The binder covers a broad surface of the bacterial vancomycin B-type resistance protein VanB, where helices and loops present many glutamates and aspartates alongside patches of aromatic side chains. The starting design is an 88-residue minibinder of two helices, rich in arginine and lysine. All structures and binding outcomes here are computed predictions, with no experimental measurements behind them.

Target sequence: MKNKKLKVAIVYNESAPELYQKSAEEENTTGNFVPYFEVEELTPMEEFEYIGKKLRRVGFNTYTLNIKDDLQSMLNDFEKNKPDVIFNFVELYKDEPQFEMNIVGLYELIGIPYTGASAMALANCQSKIFVKRLLRSKGIQTPEFFIVEEPKKSYHHNLIFPLMVKPALEDASVGIENESIVTDNKQLKERIEYILKYFYQPALVEEFIDGRELNVAVLGDKKPRVLPISEIDFTKMPDNLYNIVSYQAKWDPHHESYHKTIPKCPAKLSKKVEAKAKEIALSAFKIMSCRDYARIDMRLTKDDQLYVLEVNPNPDLTDGAGFMRSAGAAGYSYAQALKKITLLAWERRVNGR

Starting binder: RRRRRRRRRRIRRMLKKALRLMRQYRRMIRRARRMLARVKKRMKNSKNGKDRKKDKKMERRLEFKYDKAVYYYLMSKKYYRKLMKEEE

Modelled complex:
């Protein structure tokens, strides 16, 4: 039988031309900050060409596609190039993360297999409220919570301080910082009003579960596998900061907490705790209809209680990032992990979506 | 020899760091852009002069964060390209 290389479209969306434009004039598009050295010719986005190179090493034909907030351009490309599989990296459209599901829904209508969760699963996982309610209805612990949609004079609740106050619809630790932990009703009111005013979305208020933070990667579709568990080590966190993965800790290399939230994989866990965390992660993965890859974030208390904080159906797949560290601990090279994900998607071409 | 193997391992480690930094700065750019859109919409619809002054200050701060993140993204990309040449 003749082996034909699958054609993989690596699809992403970057609409800011200063990041890929061949021009030294990007200062007109970036505002008032003027670099003290000239920016050379911008090139195709290397982070995605890197992924393409890795996939080619393991037997695929690849090309990258930046859709640039242009759906018709995307549709024309697929009609012309007819890829066998889409490796999807589109996380938003016209700066709206909720449109991720709509892009994926277009892949479904076109009928090309694509990596990752379905449009419905992506949408459901983006709602922290929906995830918490569904998981709790199936017996999975999440922090006790309530929702605030509009400002009030006072908030009646039976939750036990400290509380975490965060935007209900953001991801990637957006809107989570040390001030998100509140210890009395005055702080609670102030933080709720901050979220409502600056994020234009409901505030989610939940009990703060102090303890170790576990990141549990799951790989597979019909036979999902829990990968070696990763942990965020807070032992070097300054005493004046809570043990949280803040936006600064996750994304700001200039902030002290970024350098003090150190991932470890595999996490050192008792046999009992490890087995329970894997069981919960696999259950959450199935309940939320994740597939191919996902990350379930948990908090482990001193009393060995596990609370699910988030189900992420589209975790960062950058080489050396958390999901891929877990894949590496399981014996996958970066290219082999990408290959596994690609083939899981390809397998759905004959079995339906 | 052994020195060349150690150098190649170091370069590959640095490449992975550059890729992660490029990813991180892209997310900062996206967040700043979304927050700018929200602040501009609130100022356009606002009838309160005190809130508009506060939002204008926030807008300027977000514009600076955006520009700074773009600068560091391009620096990380330039460093990535340098490391790729050295690996060859």
């Amino acid at each position: 039988m003749k082996n034909k290389k699958l054609k993989v479209a690596i699809v992403y969306n970057e609409s800011a031309p200063e990041l890929y434009q061949k021009s030294a004039e990007e200062e007109n598009t970036t505002g008032n900050f003027v670099p003290y050295f000239e920016v050379e010719e911008l090139t195709p986005m290397e982070e995605f060409e890197y992924i393409g190179k890795k996939l080619r090493r393991v037997g695929f034909n690849t090309y990258t596609l930046n859709i640039k907030d242009d759906l018709q351009s995307m549709l024309n490309d697929f009609e012309k190039n007819k890829p066998d599989v889409i490796f999807n990296f589109v996380e938003l459209y016209k700066d709206e993360p909720q449109f991720e599901m709509n892009i994926v829904g277009l892949y479904e209508l076109i009928g090309i297999p694509y990596t990752g969760a379905s449009a419905m699963a992506l949408a459901n996982c983006q709602s922290k409220i929906f995830v918490k309610r569904l998981l709790r209805s199936k017996g999975i612990q999440t922090p006790e919570f309530f929702i605030v949609e509009e400002p009030k004079k006072s908030y009646h609740h039976n939750l036990i301080f400290p509380l975490m106050v965060k935007p209900a619809l953001e991801d990637a630790s957006v809107g989570i910082e040390n001030e998100s932990i509140v210890t009395d009703n005055k702080q609670l009111k102030e933080r709720i009003e901050y979220i409502l005013k600056y994020f234009y979305q409901p505030a989610l208020v939940e009990e703060f579960i102090d303890g170790r933070e576990l990141n549990v990667a799951v790989l597979g579709d019909k036979k999902p596998r829990v990968l070696p568990i990763s942990e965020i080590d807070f032992t070097k966190m300054p005493d004046n900061l809570y043990n949280i993965v803040s936006y600064q800790a996750k994304w700001d290399p200039h902030h002290e907490s970024y350098h003090k939230t150190i991932p470890k994989c595999p996490a050192k866990l008792s046999k009992k705790v490890e087995a329970k965390a894997k069981e919960i992660a696999l259950s959450a993965f199935k309940i939320m209809s994740c597939r191919d890859y996902a990350r379930i974030d948990m908090r482990l208390t001193k009393d060995d209680q596990l609370y699910v904080l988030e189900v992420n159906p589209n975790p960062d797949l950058t080489d050396g990032a958390g999901f891929m560290r877990s894949a590496g601990a399981a014996g996958y090279s970066y290219a082999q992990a990408l290959k596994k994900i690609t083939l899981l998607a390809w397998e759905r071409r004959v079995n339906g979506r | 020899r052994r020195r060349r193997r150690r150098r190649r391992r170091r370069i590959r480690r640095m490449l992975k760091k550059a890729l992660r930094l490029m990813r991180q700065y892209r997310r900062m750019i996206r967040r700043a852009r979304r927050m700018l859109a929200r602040v501009k919409k609130r100022m356009k619809n606002s009838k309160n002069g005190k809130d508009r002054k506060k939002d204008k200050k926030m807008e300027r701060r977000l514009e600076f964060k955006y520009d700074k993140a773009v600068y560091y993204y391009l620096m990380s990309k330039k460093y990535y390209r340098k490391l790729m040449k050295e690996e060859e």

Each variant is made from the best design so far, called the template, and compared with it. Residues belong to the binder unless assigned to VanB or the target.

The first variant has arginine in place of Lys16 and leucine in place of Arg42, both in helix 1, and is expected to be a stronger binder. Arg16 stays against target Asp319, without the salt bridge that lysine makes. Leu42 gives up a hydrogen bond to the backbone of target Lys197 but still rests on that residue and its neighbor Tyr198. Leucine plausibly suits the aromatic ring and the lysine's hydrocarbon stem, although neither mutation can be credited alone. Both are carried forward in the new template.

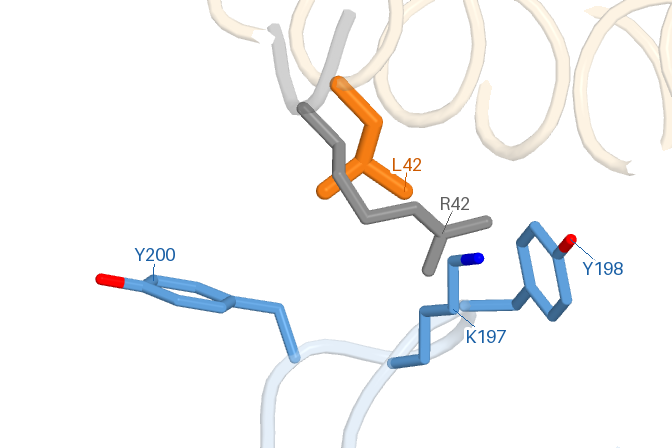
Leucine (orange) in place of Arg42 (gray), with target Lys197, Tyr198 and Tyr200 in blue. Throughout, dashed lines are the polar contacts of just the one model drawn; the discussion ignores those that don't recur across predictions.

Proline in place of Arg26, with phenylalanine in place of Tyr72, is predicted to destabilize the complex. Arg26 forms salt bridges with target Glu14 and Glu47, whereas proline only grazes the surface and, lacking a backbone NH, may distort helix 1. On helix 2, Phe72 keeps the contact with target His254 and adds the adjacent Pro253. The binder also shifts on VanB. The two effects cannot be separated, and neither mutation is kept.

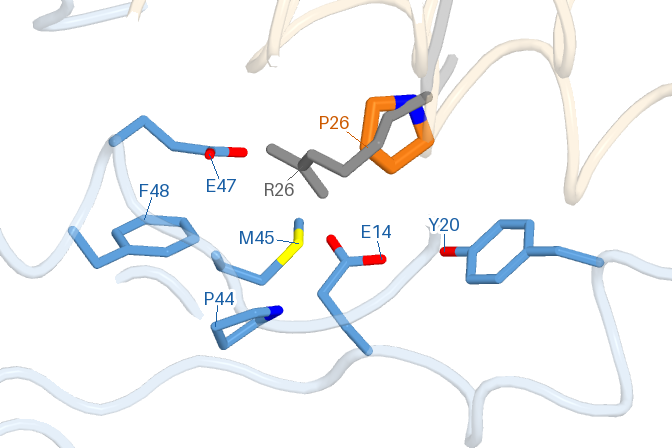
Proline in place of Arg26, near target Glu14, Tyr20, Pro44, Met45 and Glu47.

A weaker binder is expected from glutamate in place of Met58 and asparagine in place of Asp67, both in helix 2. Glu58 retains methionine's contact with target Tyr198 and adds a hydrogen bond to target Tyr194. Asn67 lies against target Thr30, where aspartate only brushes target Phe33. These gains do not explain the result, though placing a charge against aromatic rings may carry a cost, and Gln24 loses its hydrogen bond to target Tyr258. The template stands.

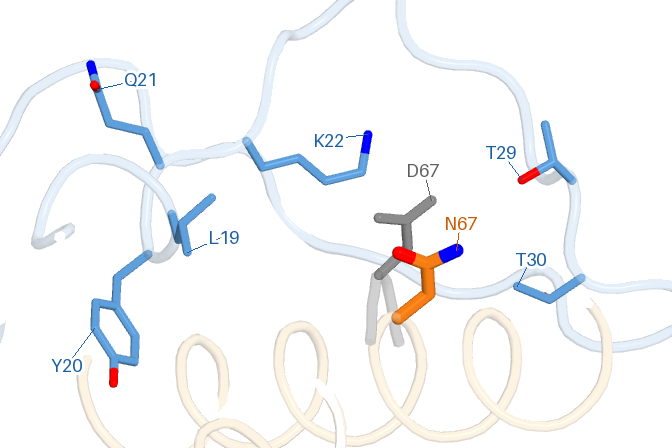
Asparagine in place of Asp67, with target Leu19 through Lys22, Thr29 and Thr30.

With tyrosine in place of Met22 and valine in place of Tyr71, the variant is expected to be a much weaker binder. In the template, Met22 in helix 1 rests on target Glu47, and Tyr71 in helix 2 on target Phe33. The variant cannot be placed reliably on VanB, so its contacts are unknown. A rigid ring may fit poorly where flexible methionine sits, or valine may be too short to replace an aromatic contact. Both mutations are dropped.

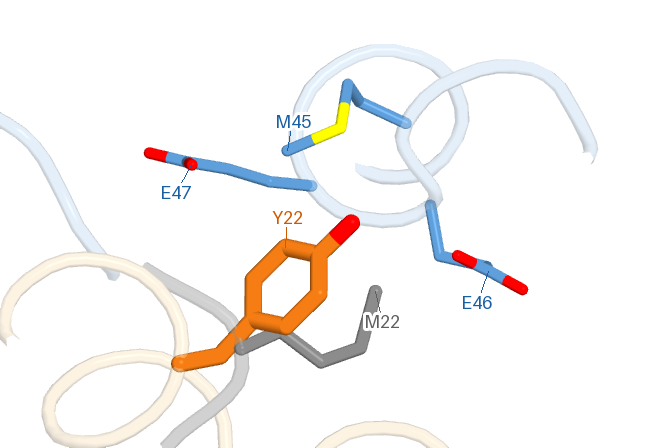
Tyrosine in place of Met22, with target Met45, Glu46 and Glu47.

Phenylalanine in place of Leu74 and lysine in place of Glu87 are predicted to leave the stability of the complex about the same. Either side chain at position 74 of helix 2 sits against target Phe37, Glu41 and Leu42, suggesting that this patch accepts a larger hydrophobic group. Near the binder's end, Glu87 makes marginal contact with target Lys53, while Lys87 brings a positive charge close to target Arg57. Lys77 also loses hydrogen bonds to the target backbone. Small effects may cancel, and the template is retained.

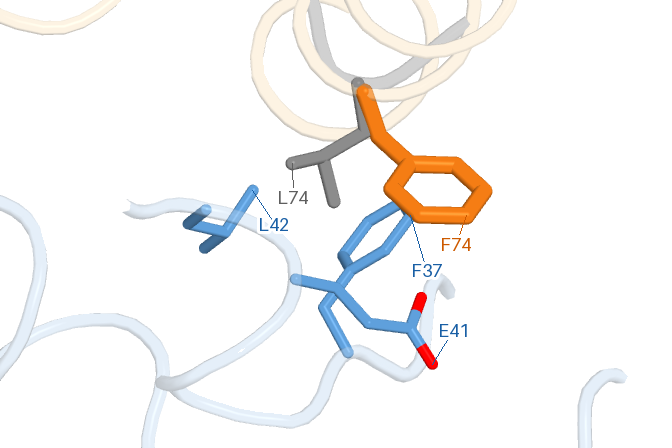
Phenylalanine in place of Leu74, beside target Phe37, Glu41 and Leu42.

Putting asparagine in place of Arg30 and methionine in place of Arg81 is predicted to destabilize the complex severely. From helix 1, Arg30 pairs with target Glu91 and lies along target Leu92; the shorter asparagine instead hydrogen-bonds to target Glu14. On helix 2, Arg81 forms a salt bridge with target Glu46, which methionine hardly reaches. Removing positive partners from two acidic sites probably accounts for the decline, in unknown shares. The variant is set aside.

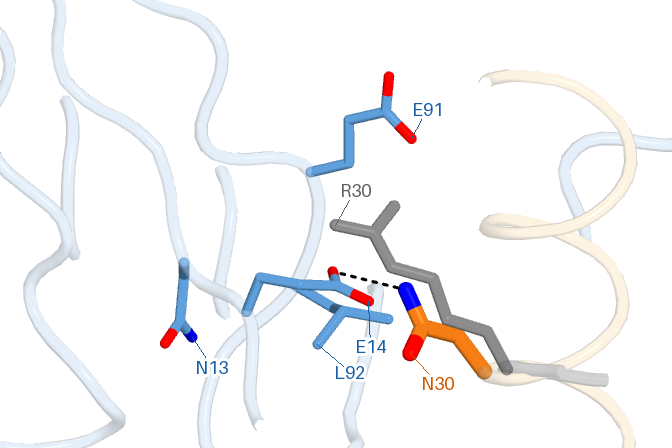
Asparagine in place of Arg30, with target Asn13, Glu14, Glu91 and Leu92.

The variant with glutamate in place of Arg33 and phenylalanine in place of Arg34 is expected to be a far weaker binder. Both helix 1 arginines engage target Asp95, Arg33 through a salt bridge and Arg34 through a hydrogen bond to its backbone. Arg34 also pairs with target Glu170. Glu33 instead meets target Pro17 and the backbone of target Glu18, while Phe34 only skims target Glu170, Tyr198 and Phe199. This acidic region appears to favor positive side chains, and the template keeps both arginines.

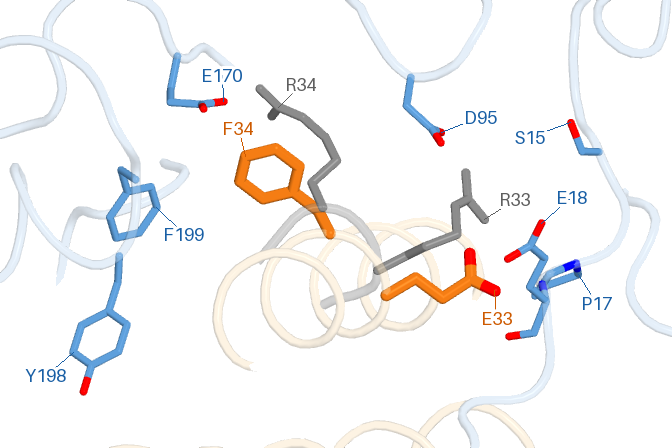
Glutamate in place of Arg33 and phenylalanine in place of Arg34, with target Pro17, Glu18, Asp95, Glu170, Tyr198 and Phe199.

Histidine in place of Arg27, together with asparagine in place of Glu63, is expected to give a binder of similar strength. In helix 1, His27 gives up the salt bridge with target Glu91 but stays against target Trp251 and adds packing and a hydrogen bond with target Tyr247. In helix 2, Asn63 loses the glutamate's pairing with target Lys22. The new ring contacts may offset the lost charge pairs, and neither mutation is carried forward.

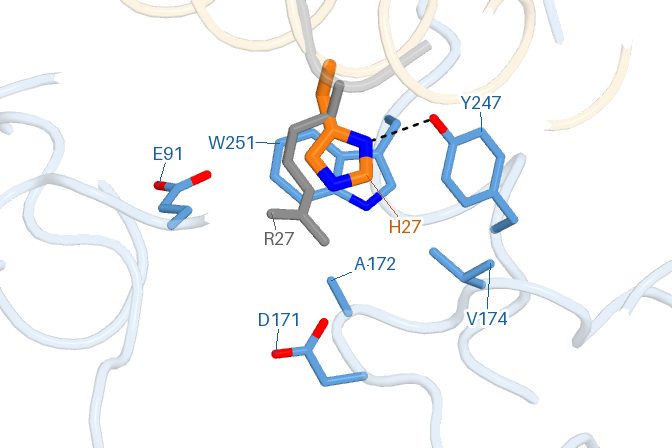
Histidine in place of Arg27, with target Glu91, Asp171, Tyr247 and Trp251.

Tryptophan in place of both Leu19 and Ile29, in helix 1, is predicted to destabilize the complex greatly. Leu19 touches target Glu47 and Tyr50. Trp19 keeps these partners, hydrogen-bonds to the glutamate's backbone and extends to target Ile51, Thr318, Asp319 and Tyr334. Trp29 reaches target Pro17, where isoleucine has no consistent partner. The added contacts do not account for the outcome; the bulky rings may be hard to accommodate. Neither is adopted.

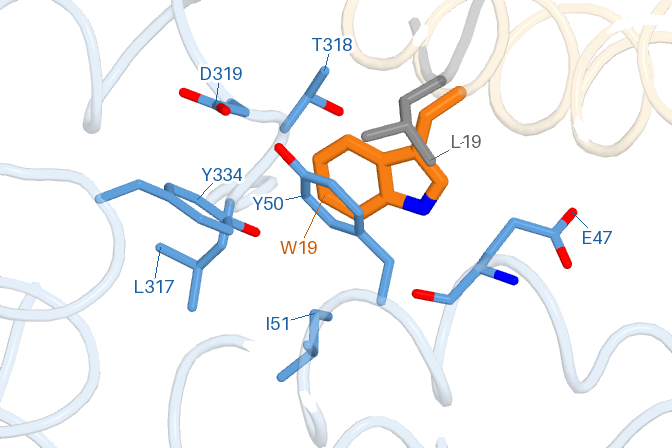
Tryptophan in place of Leu19, among target Glu47, Tyr50, Ile51, Thr318, Asp319 and Tyr334.

Alanine in place of both Val39 and Leu42 is expected to give a weaker binder. Late in helix 1, Val39 and Leu42 both lean on target Tyr198, and Leu42 also on target Lys197. The alanines lose this packing, although the backbone at position 42 gains a hydrogen bond to target Tyr200. Methyl groups are probably too small to cover the patch, and the template is unchanged.

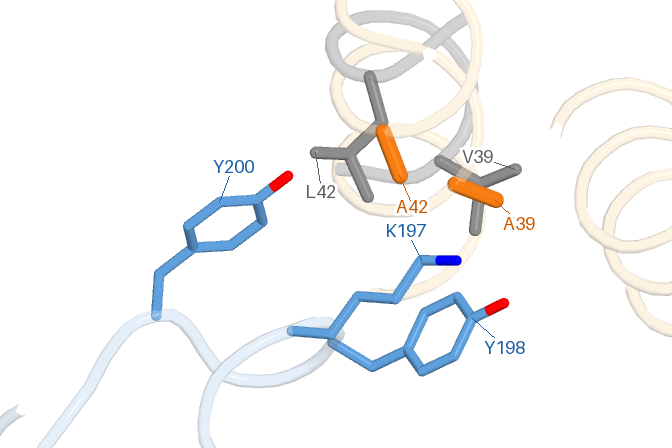
Alanine in place of Val39 and Leu42, facing target Lys197, Tyr198 and Tyr200.

Lysine in place of Arg23 and arginine in place of Tyr80 are predicted to destabilize the complex sharply. From helix 1, Arg23 bridges target Glu91 and Asp316; lysine keeps only the Asp316 pairing while settling against target Glu47. On helix 2, Arg80 trades the tyrosine's packing against target Glu46 and Tyr50 for a salt bridge with that glutamate. The broad guanidinium group at 23, the ring at 80, or both may supply something that charge alone does not. The variant is discarded.

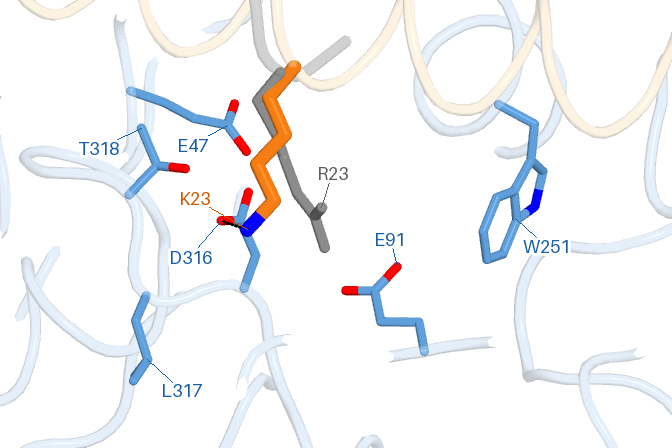
Lysine in place of Arg23, with target Glu47, Glu91 and Asp316.

With phenylalanine in place of both Gln24 and Arg31, in helix 1, the variant is expected to be a stronger binder. Phe24 loses the glutamine's hydrogen bond to target Tyr258, keeps target Trp251 as a neighbor and adds target Tyr247. Phe31 exchanges a salt bridge with target Glu177 and contact with target Tyr247 for packing against target Val174 and Phe199. Rings on these hydrophobic patches plausibly outweigh the lost polar bonds, though neither mutation is tested alone. Both enter the template.

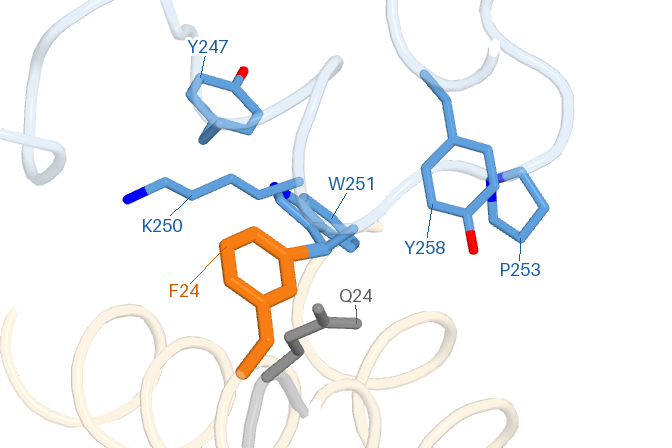
Phenylalanine in place of Gln24, with target Tyr247, Trp251 and Tyr258.

Histidine in place of Tyr25 and arginine in place of Ala37, again in helix 1, leave the predicted stability essentially unchanged. Tyr25 rests on target Trp251 and hydrogen-bonds to its backbone, whereas histidine scarcely reaches it. Arg37 gains a salt bridge with target Asp95 where alanine has no regular partner, but Arg34 loses its hydrogen bond to that residue's backbone. Gains and losses may balance, and the template stays.

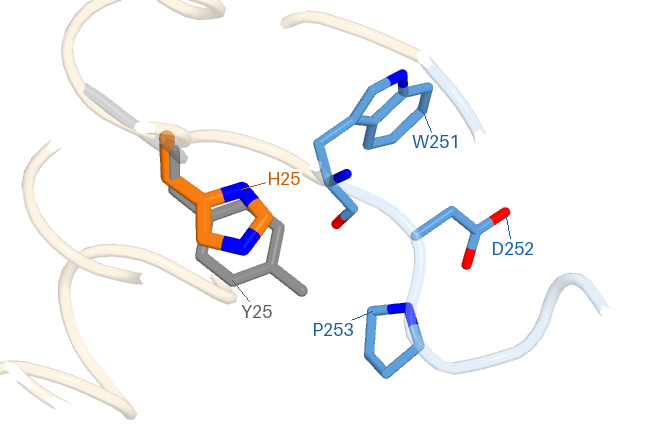
Histidine in place of Tyr25, near target Trp251, Asp252 and Pro253.

Histidine in place of Tyr25, this time with arginine in place of Met28, is expected to give a comparable binder. His25 has no lasting contact with VanB, and a turn further along helix 1, Arg28 lies on target Tyr247 where methionine lies on target Trp251. Together with the previous variant, this suggests that the contacts of Tyr25 are dispensable or readily offset. Neither mutation is kept.

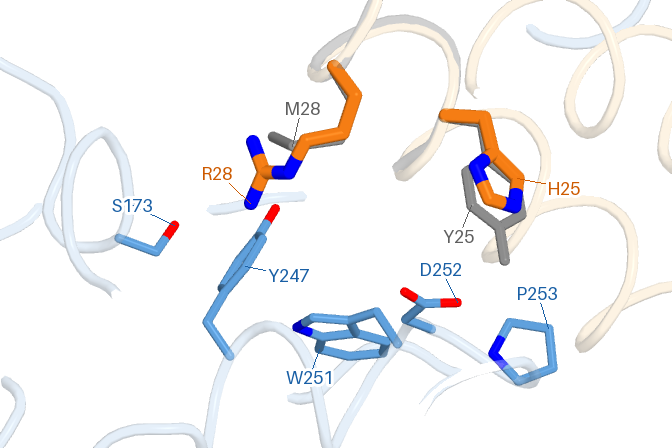
Histidine in place of Tyr25 and arginine in place of Met28, with target Tyr247, Trp251, Asp252 and Pro253.

The best design overall has arginine in place of Lys16, phenylalanine in place of Gln24 and Arg31, and leucine in place of Arg42. It is expected to be a stronger binder than the starting design, and its interface is modelled with confidence.

Final binder: RRRRRRRRRRIRRMLRKALRLMRFYRRMIRFARRMLARVKKLMKNSKNGKDRKKDKKMERRLEFKYDKAVYYYLMSKKYYRKLMKEEE

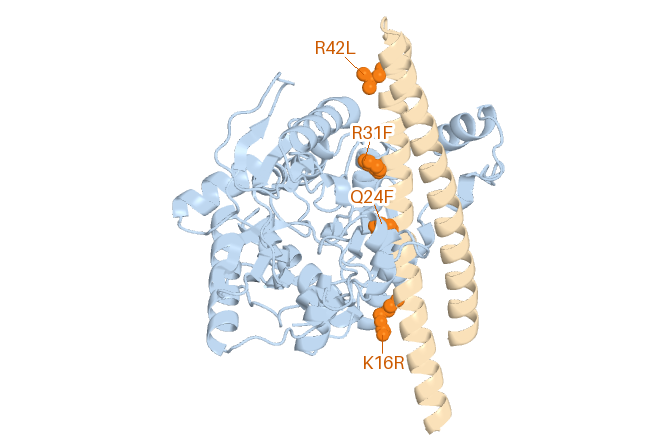
The final complex, with VanB in pale blue, the binder in pale orange and the side chains that differ from the start as orange spheres.

Against VanB, the predictions favor arginines facing the acidic residues: Arg23 toward target Glu91 and Asp316, Arg26 toward target Glu14 and Glu47, Arg30 toward target Glu14 and Glu91, Arg33 and Arg34 toward target Asp95 and Glu170, and Arg81 toward target Glu46. On the nonpolar patches they favor hydrophobic side chains of matching size: Phe24 on target Tyr247 and Trp251, Phe31 on target Val174 and Phe199, Val39, Leu42 and Met58 around target Tyr198, and Tyr80 on target Tyr50. Positions 25, 27, 28 and 74 appear more tolerant. Because the mutations come in pairs, each position's share remains an inference. The predictions argue against replacing the arginines named here, putting proline in helix 1, adding bulky rings at 19, 22 or 29, placing an acid at 58, or shrinking the side chains at 39, 42 and 71.